Scientist: How does a binder grip a surface that mixes greasy side chains with charged and polar ones, without stranding a charge away from water? The target is a viral DUF3310 domain-containing protein, and the binder is a 93-residue minibinder.

Target: MTNALNKEIGGSHYKRFKYQPIEFIMKYKLNFIEGNIFKYLCRYKFKDGVKDLEKAKHYCELWDKFIGYRDPTSDASVYDILVFISKNGLCKQDRSNGSDSEIGFLLTKFWSAIRRDNPFDSYSMSDFIEYLNTVIRYNKGEIDGYNM

Starting binder: MDKVEEIFFKVLVDYSRDLGIDLDDNDKKFLVKLVRIMIKLVKSGKSPDEIIKILREEVSKRFDEEVAEELIDLFRFLIRLIQNFGFVKKEEQ

The two are predicted to dock like this:
């Protein structure tokens, strides 16, 4: 650890992130609910597994009920989450531990679900919650695979 | 270039630079071509494996094996993202 950006901010499970989750949260001003979703989706493979995914789902349900869509800005696009994903290697398959790209798809779909102006067809928080349910079932061993 | 192509091109450029690859203007033109090919092949209904086979062949013409496989990892992610989201409309009859 040679500078402050390499120091752990949210626990030991974030050391693998070249672009730290807290940096993204602060840069794009994710609110409390959105920040918790982002946190749990980034860390579940390295901390509490399915429990973290279920916590993320709970906050998604709160978001859907109380928050609504973010106001898109010129800098708040799918590009921004793809930069986070690419810098952290979350586009790659992790052959030893399942797939890092599972996190990448979760984050991209979450980001698309909370934004109005994205290049994806009308993707909602309800759509994301359904996807997240499938990911949870897979990580519980209830299904053998799913369409990421 | 449409919005999706522009975003993917920019991500590929950023990714390449993070890997230490110095892209010249011809490299960038080549990457734009690859993004367009990828999107066209997704629209045609080809499987991710078929698309990656074609893209790997094209990428290998210009980049060494180590670089090519890094770019292919990102292409594979983007392909699946498009297919799963309905990101790009399939051709109408």
């Amino acid at each position: 650890m040679t500078n402050a950006l390499n120091k752990e901010i949210g626990g030991s499970h974030y050391k693998r992130f070249k672009y730290q989750p807290i940096e993204f949260i602060m840069k794009y001003k994710l609110n409390f609910i959105e920040g918790n979703i982002f946190k749990y989706l980034c860390r579940y493979k390295f901390k509490d597994g399915v429990k973290d995914l279920e916590k993320a789902k709970h906050y998604c349900e709160l978001w859907d009920k109380f928050i609504g869509y973010r106001d898109p800005t010129s800098d708040a696009s799918v590009y921004d989450i793809l930069v986070f994903i690419s810098k952290n290697g979350l586009c790659k398959q992790d052959r030893s531990n399942g797939s890092d790209s599972e996190i990448g798809f979760l984050l991209t779909k979450f980001w698309s679900a909370i934004r109005r102006d994205n290049p994806f067809d009308s993707y909602s928080m309800s759509d994301f919650i359904e996807y997240l349910n499938t990911v949870i079932r897979y990580n519980k061993g209830e299904i053998d695979g799913y369409n990421m | 270039m449409d919005k999706v192509e522009e975003i993917f091109f920019k991500v590929l450029v950023d990714y390449s630079r993070d890997l230490g690859i110095d892209l010249d203007d011809n490299d960038k033109k080549f990457l734009v071509k690859l993004v367009r090919i990828m999107i066209k092949l997704v629209k045609s209904g080809k499987s991710p494996d078929e698309i990656i086979k074609i893209l790997r062949e094209e990428v290998s013409k210009r980049f060494d094996e180590e670089v090519a496989e890094e770019l292919i990892d990102l292409f594979r992610f983007l392909i699946r993202l498009i297919q799963n989201f309905g990101f790009v409309k399939k051709e109408e009859q």

Colleague: It has to match the chemistry patch by patch, here mainly with its first and fourth helices. All the structures and outcomes we discuss are computed, not measured. The starting binder is the current lead until a variant outranks it.

Scientist: Do alanine in place of the binder's Leu74 and isoleucine in place of Phe87 favour binding or disfavour it?

Colleague: They strongly disfavour it, by prediction. In the lead, Leu74 on helix four rests against target Cys91, and Phe87, in the following loop, against target Phe120. The variant has no reliable bound arrangement, and either loss of bulk could be responsible.

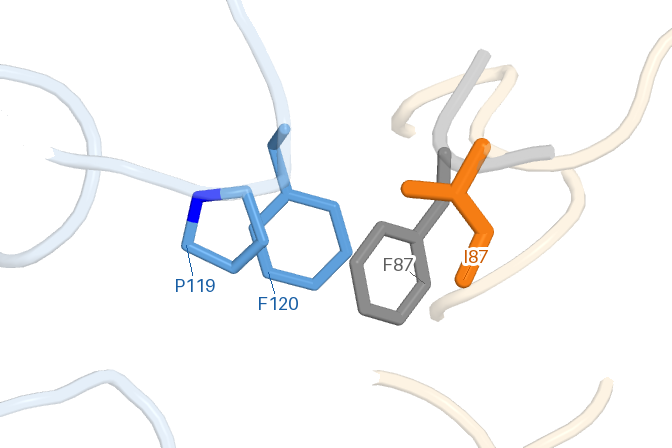
Isoleucine in place of Phe87 near target Pro119 and Phe120, with the old side chain gray, the new one orange and target residues blue. In every panel, a dashed line is a polar contact in that particular model; the text follows the consensus of the predictions, so the two can differ.

Scientist: Is a variant with leucine in place of Val11 and asparagine in place of Asp73 better than the current lead?

Colleague: No, it is predicted to be poorer. On helix one, Val11 meets target Tyr79 and Leu82; leucine trades Tyr79 for Val83, and the binder's Phe8 loses Leu82. Asn73 still touches target Lys92 but lacks a complementary charge.

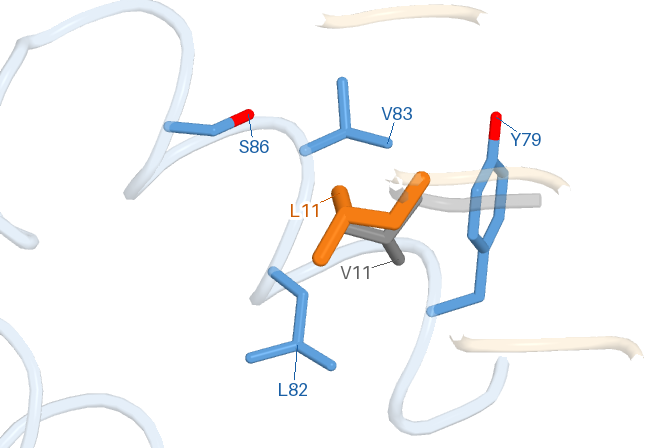
Leucine in place of Val11, near target Tyr79, Leu82 and Val83.

Scientist: Would tryptophan in place of Ile7 and serine in place of Tyr15 compromise the hold?

Colleague: Yes, severely, in the model. Trp7 keeps target Val78 and Tyr79. Ser15 hydrogen-bonds to target Ser86 but gives up the ring's contact with Cys91. The binder also loses Asp14's hydrogen bond to Tyr79, Asp18's salt bridge to Lys87 and Leu74's contact with Cys91, suggesting that helix one sits differently.

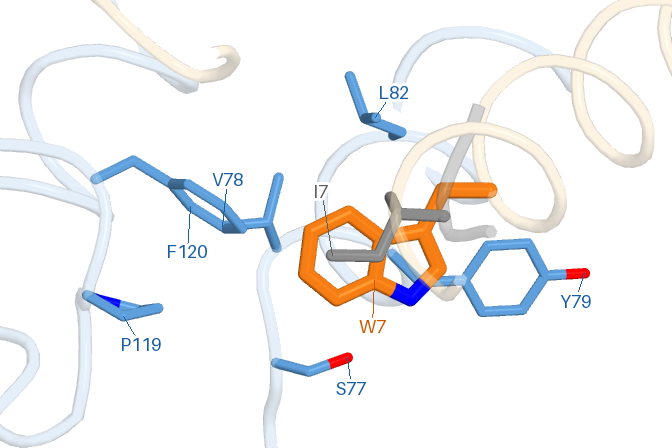
Tryptophan in place of Ile7, near target Val78 and Tyr79.

Scientist: Do tryptophan in place of Leu78 and arginine in place of Gly86 help or hinder binding?

Colleague: They are predicted to hinder it. Leu78 lies against target Leu82, whereas tryptophan finds no stable partner, perhaps being too bulky. Loop position 86 merely grazes the target, at Asp121 before and Pro119 after.

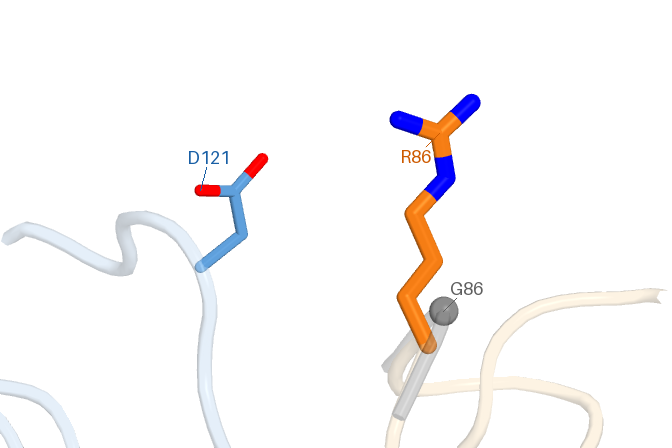
Arginine in place of Gly86, near target Asp121.

Scientist: Do glutamate in place of Val11 and tyrosine in place of Phe85 make a better binder?

Colleague: No, a poorer one is expected. Glu11 gains a hydrogen bond to target Ser86 but loses Tyr79 and puts charge beside greasy Leu82. Phe85 nestles among target Thr108, Lys109, Ser112, Phe120 and Tyr123; tyrosine keeps only Lys109 and Tyr123, so its hydroxyl may fit badly.

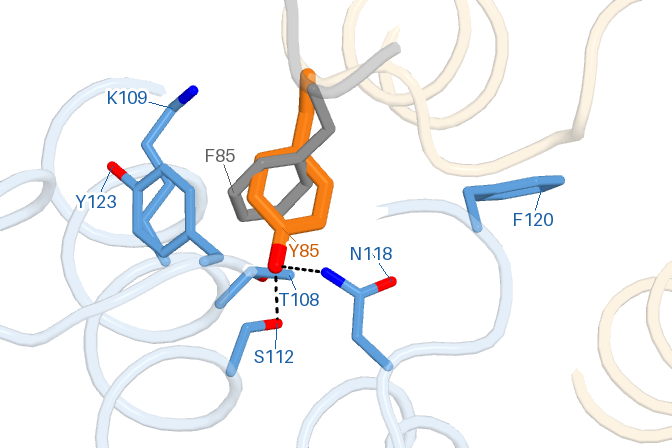
Tyrosine in place of Phe85, near target Lys109, Phe120 and Tyr123.

Scientist: Would valine in place of Leu74 and alanine in place of Phe85 loosen the grip?

Colleague: Yes, according to the prediction. Val74 no longer holds target Cys91, and Ala85 only brushes target Lys109 and Phe120. Both stay nonpolar but seem too short.

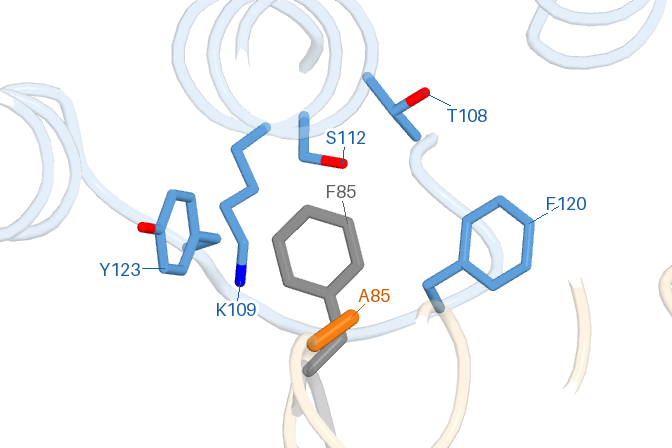
Alanine in place of Phe85, near target Lys109, Phe120 and Tyr123.

Scientist: Do tryptophan in place of Phe77 and valine in place of Leu78 favour binding?

Colleague: They are computed to disfavour it heavily. Phe77 sits among target Ile85, Cys91, Ser101, Gly104 and Phe105, beside Leu78's contact with target Leu82. No dependable complex emerges for the variant. Tryptophan may overfill that pocket, though valine could share the blame.

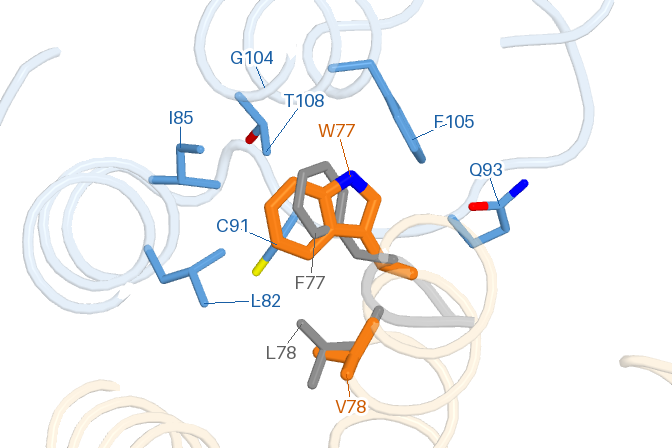
Tryptophan in place of Phe77 and valine in place of Leu78, near target Leu82, Ile85 and Phe105.

Scientist: Do lysine in place of Arg76 and glycine in place of Leu78 beat the current lead?

Colleague: No, predicted binding is poorer. Lys76 scarcely reaches target Gln93, which arginine lies against. Gly78 loses target Leu82, as does the binder's Phe8. Glycine removes the side chain and may also destabilise the helix.

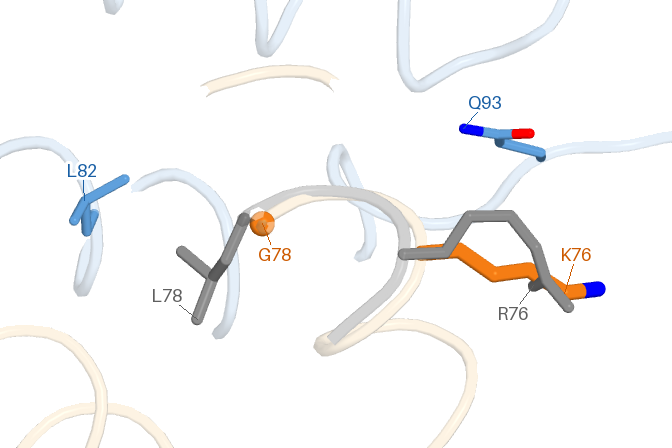
Lysine in place of Arg76 and glycine in place of Leu78, near target Gln93 and Leu82.

Scientist: Would proline in place of Leu81 and histidine in place of Phe87 compromise the hold?

Colleague: Yes, the predicted loss is large. Leu81 spans target Phe105, Thr108 and Phe120; proline just skims Phe105, and His87 lets go of Phe120. The binder's Phe77, Asn84 and Phe85 also shed contacts, as might follow if proline distorts helix four.

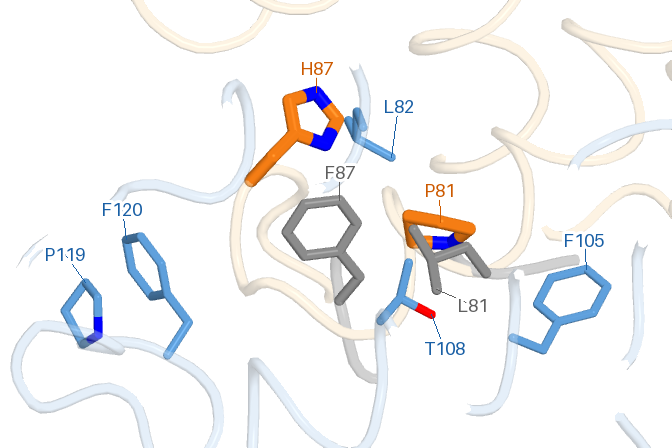
Proline in place of Leu81 and histidine in place of Phe87, near target Phe105, Thr108 and Phe120.

Scientist: Which way do aspartate in place of Arg80 and serine in place of Phe85 move binding?

Colleague: Toward weaker binding, in the model. Asp80 still touches target Phe105, though a carboxylate generally suits an aromatic face less than arginine does. Small, polar Ser85 nearly vacates the ring's pocket, only grazing target Lys109.

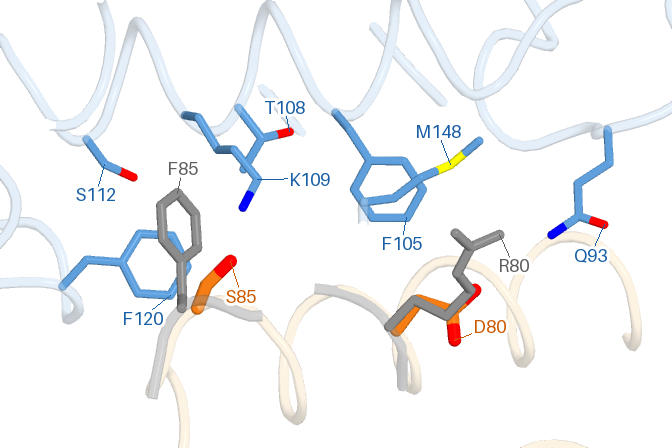
Serine in place of Phe85 and aspartate in place of Arg80, near target Phe105, Lys109 and Phe120.

Scientist: Do glutamine in place of Lys10 and glutamine in place of Phe77 give a better binder?

Colleague: No, a far poorer one is predicted, with no trustworthy placement on the target. Lys10 originally leans on target Tyr79, but I suspect position 77 more, since a polar amide replaces a ring in a largely nonpolar pocket.

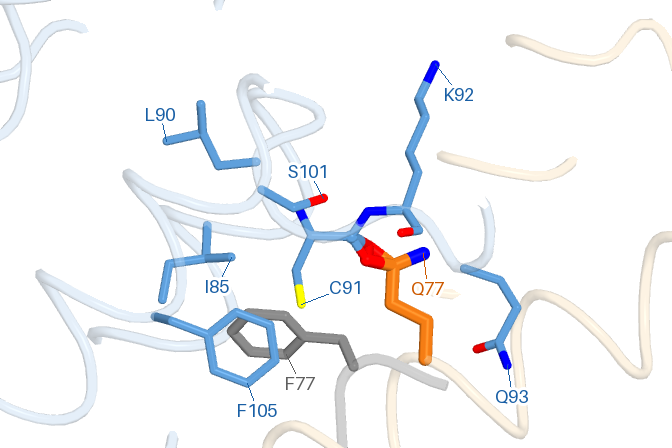
Glutamine in place of Phe77, near target Ile85, Cys91 and Phe105.

Scientist: Would isoleucine in place of Val4 and serine in place of Lys10 weaken the hold?

Colleague: Unlikely; the predicted hold stays about the same, so neither is kept. Ile4 reaches target Pro119, where valine has no steady partner, and Ser10 still touches target Tyr79. Lysine seems dispensable here, unless the effects cancel.

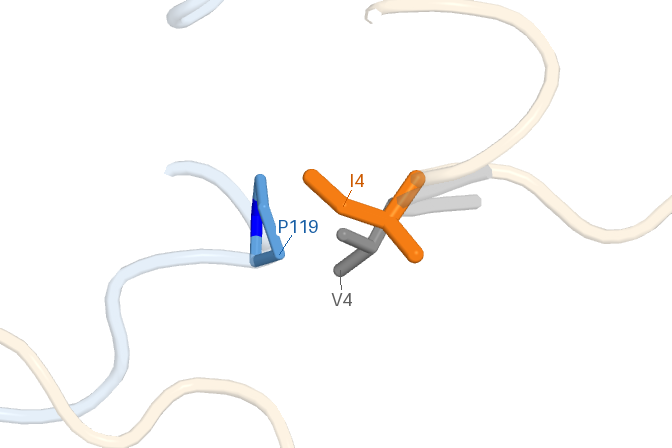
Isoleucine in place of Val4, near target Pro119.

Scientist: Do tyrosine in place of Ile7 and glutamate in place of Lys10 favour binding or disfavour it?

Colleague: They disfavour it, by prediction. Tyr7 keeps target Tyr79 but loses Val78, and Glu10 comes away from Tyr79. Nearby target Asp80 might repel the new acid.

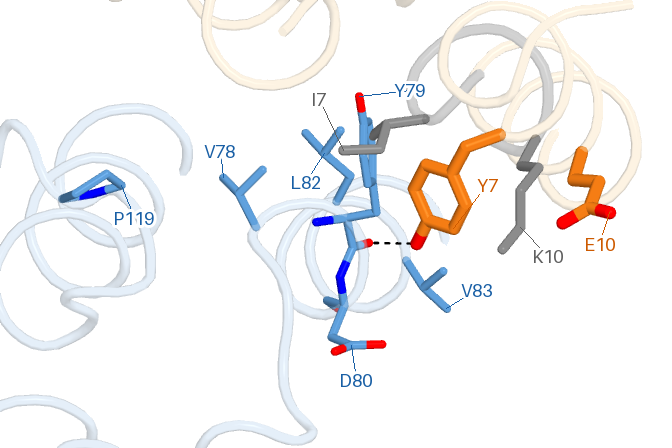
Tyrosine in place of Ile7 and glutamate in place of Lys10, near target Val78, Tyr79 and Asp80.

Scientist: Do valine in place of Asp73 and isoleucine in place of Phe85 improve on the current lead?

Colleague: No, weaker binding is expected. Val73 adds target Cys91 to its Lys92 contact, but the binder's Glu70 loses its salt bridge to that lysine, and Phe77 loses target Ser101. Ile85 misses target Thr108 and Ser112, suggesting that this pocket wants shape as well as greasiness.

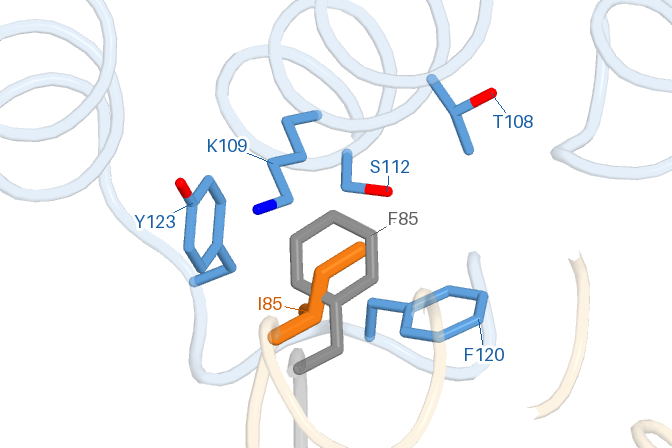
Isoleucine in place of Phe85, near target Thr108, Ser112 and Phe120.

Scientist: Would isoleucine in place of Tyr15 and alanine in place of Gly86 compromise the hold?

Colleague: Probably, the model says. Ile15 keeps target Ser86 but not Cys91, and Ala86 loses a faint touch on target Asp121. New contacts with target Pro119 and Lys109 apparently cannot offset those lost by the binder's Leu74, Phe77 and Phe85.

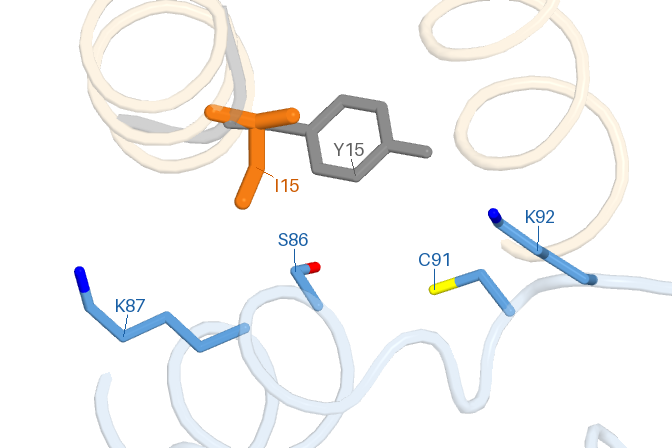
Isoleucine in place of Tyr15, near target Ser86 and Cys91.

Scientist: Do glutamate in place of Ile7 and glutamine in place of Glu70 help or hinder?

Colleague: They hinder predicted binding. Glu7 still meets target Val78 and Tyr79, but brings charge to a nonpolar patch. Neutral Gln70 forfeits the salt bridge to target Lys92. Either could matter.

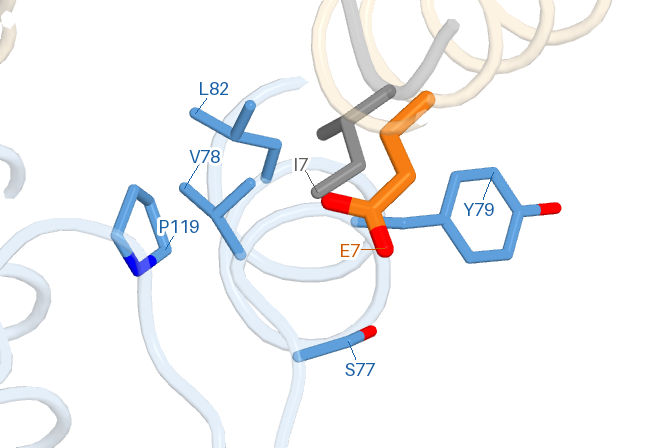
Glutamate in place of Ile7, near target Val78 and Tyr79.

Scientist: Do glutamine in place of Asp14 and histidine in place of Arg76 make a better binder?

Colleague: Yes, it is predicted to be better, and becomes the current lead with both substitutions. Gln14 exchanges a hydrogen bond to target Tyr79 for packing against Val83, which may prefer a longer, neutral neighbour. His76 keeps target Gln93, and the binder's Ile7 gains target Pro119. Neither substitution can claim the credit alone.

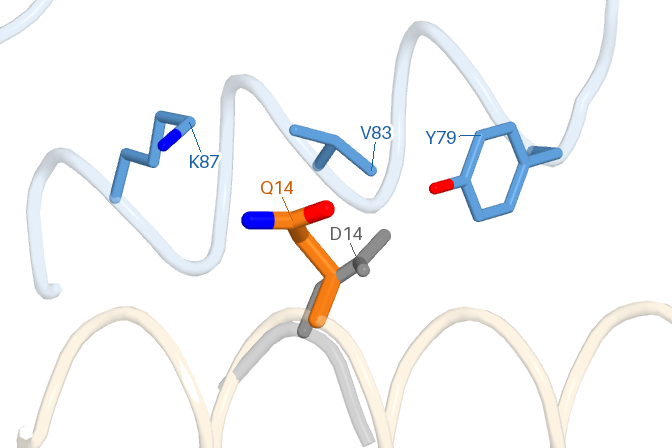
Glutamine in place of Asp14, near target Tyr79 and Val83.

Scientist: On that lead, would arginine in place of Lys3 and phenylalanine in place of Asn84 loosen the grip?

Colleague: Unlikely; it is predicted to tighten, and both are kept. Arg3 loses lysine's faint touch on target Asp117. Phe84 gives up asparagine's packing and backbone hydrogen bond with target Met148 to lie against Lys109 and Tyr123, plausibly good partners for a ring. His76 gains a hydrogen bond to target Gln93, while Phe85 loses target Thr108. The benefit belongs to the pair.

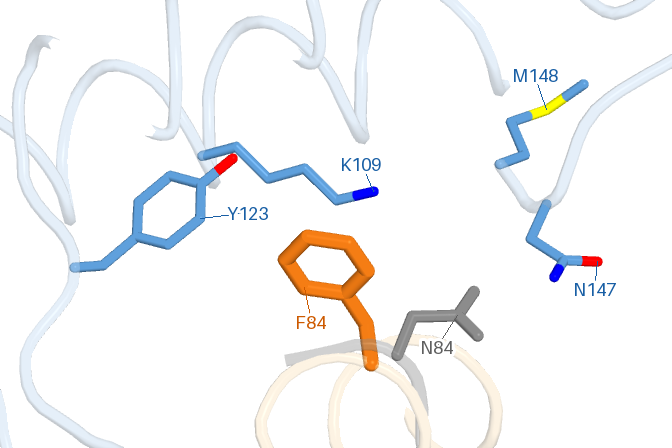
Phenylalanine in place of Asn84, near target Lys109, Tyr123 and Met148.

Scientist: Which design comes out best overall?

Colleague: That one, carrying Arg3, Gln14, His76 and Phe84. It is predicted to bind better than the start, with a confidently modelled interface.

Final binder: MDRVEEIFFKVLVQYSRDLGIDLDDNDKKFLVKLVRIMIKLVKSGKSPDEIIKILREEVSKRFDEEVAEELIDLFHFLIRLIQFFGFVKKEEQ

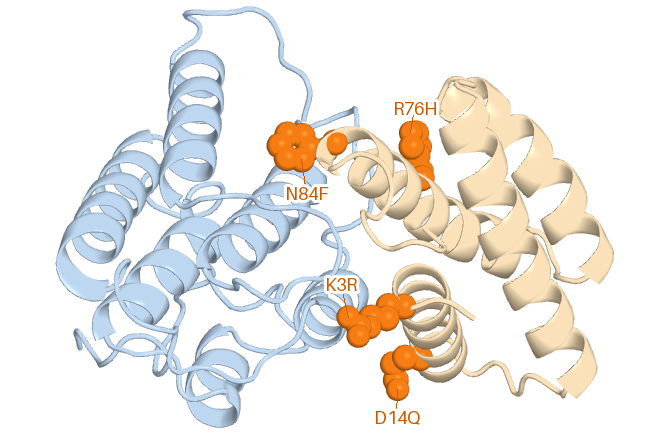
The final complex, with the target pale blue, the binder pale orange and side chains that differ from the start as orange spheres.

Scientist: So what does this target want from a binder?

Colleague: With the caution that substitutions come in pairs, the predictions favour a well-fitted nonpolar core on helix four: phenylalanine at 77 by target Ile85 and Phe105, phenylalanine at 85 by target Phe120 and Tyr123, and leucines at 74, 78 and 81. On helix one they favour Ile7 and Val11 against target Tyr79, and Tyr15 by target Ser86.

Around that core, they favour keeping the binder's Asp18 and Glu70 opposite target Lys87 and Lys92, with neutral Gln14, His76 and an aromatic ring at 84. They argue against shrinking or enlarging the core side chains, putting polar groups in their places, trading away Phe87, or introducing proline or glycine into helix four.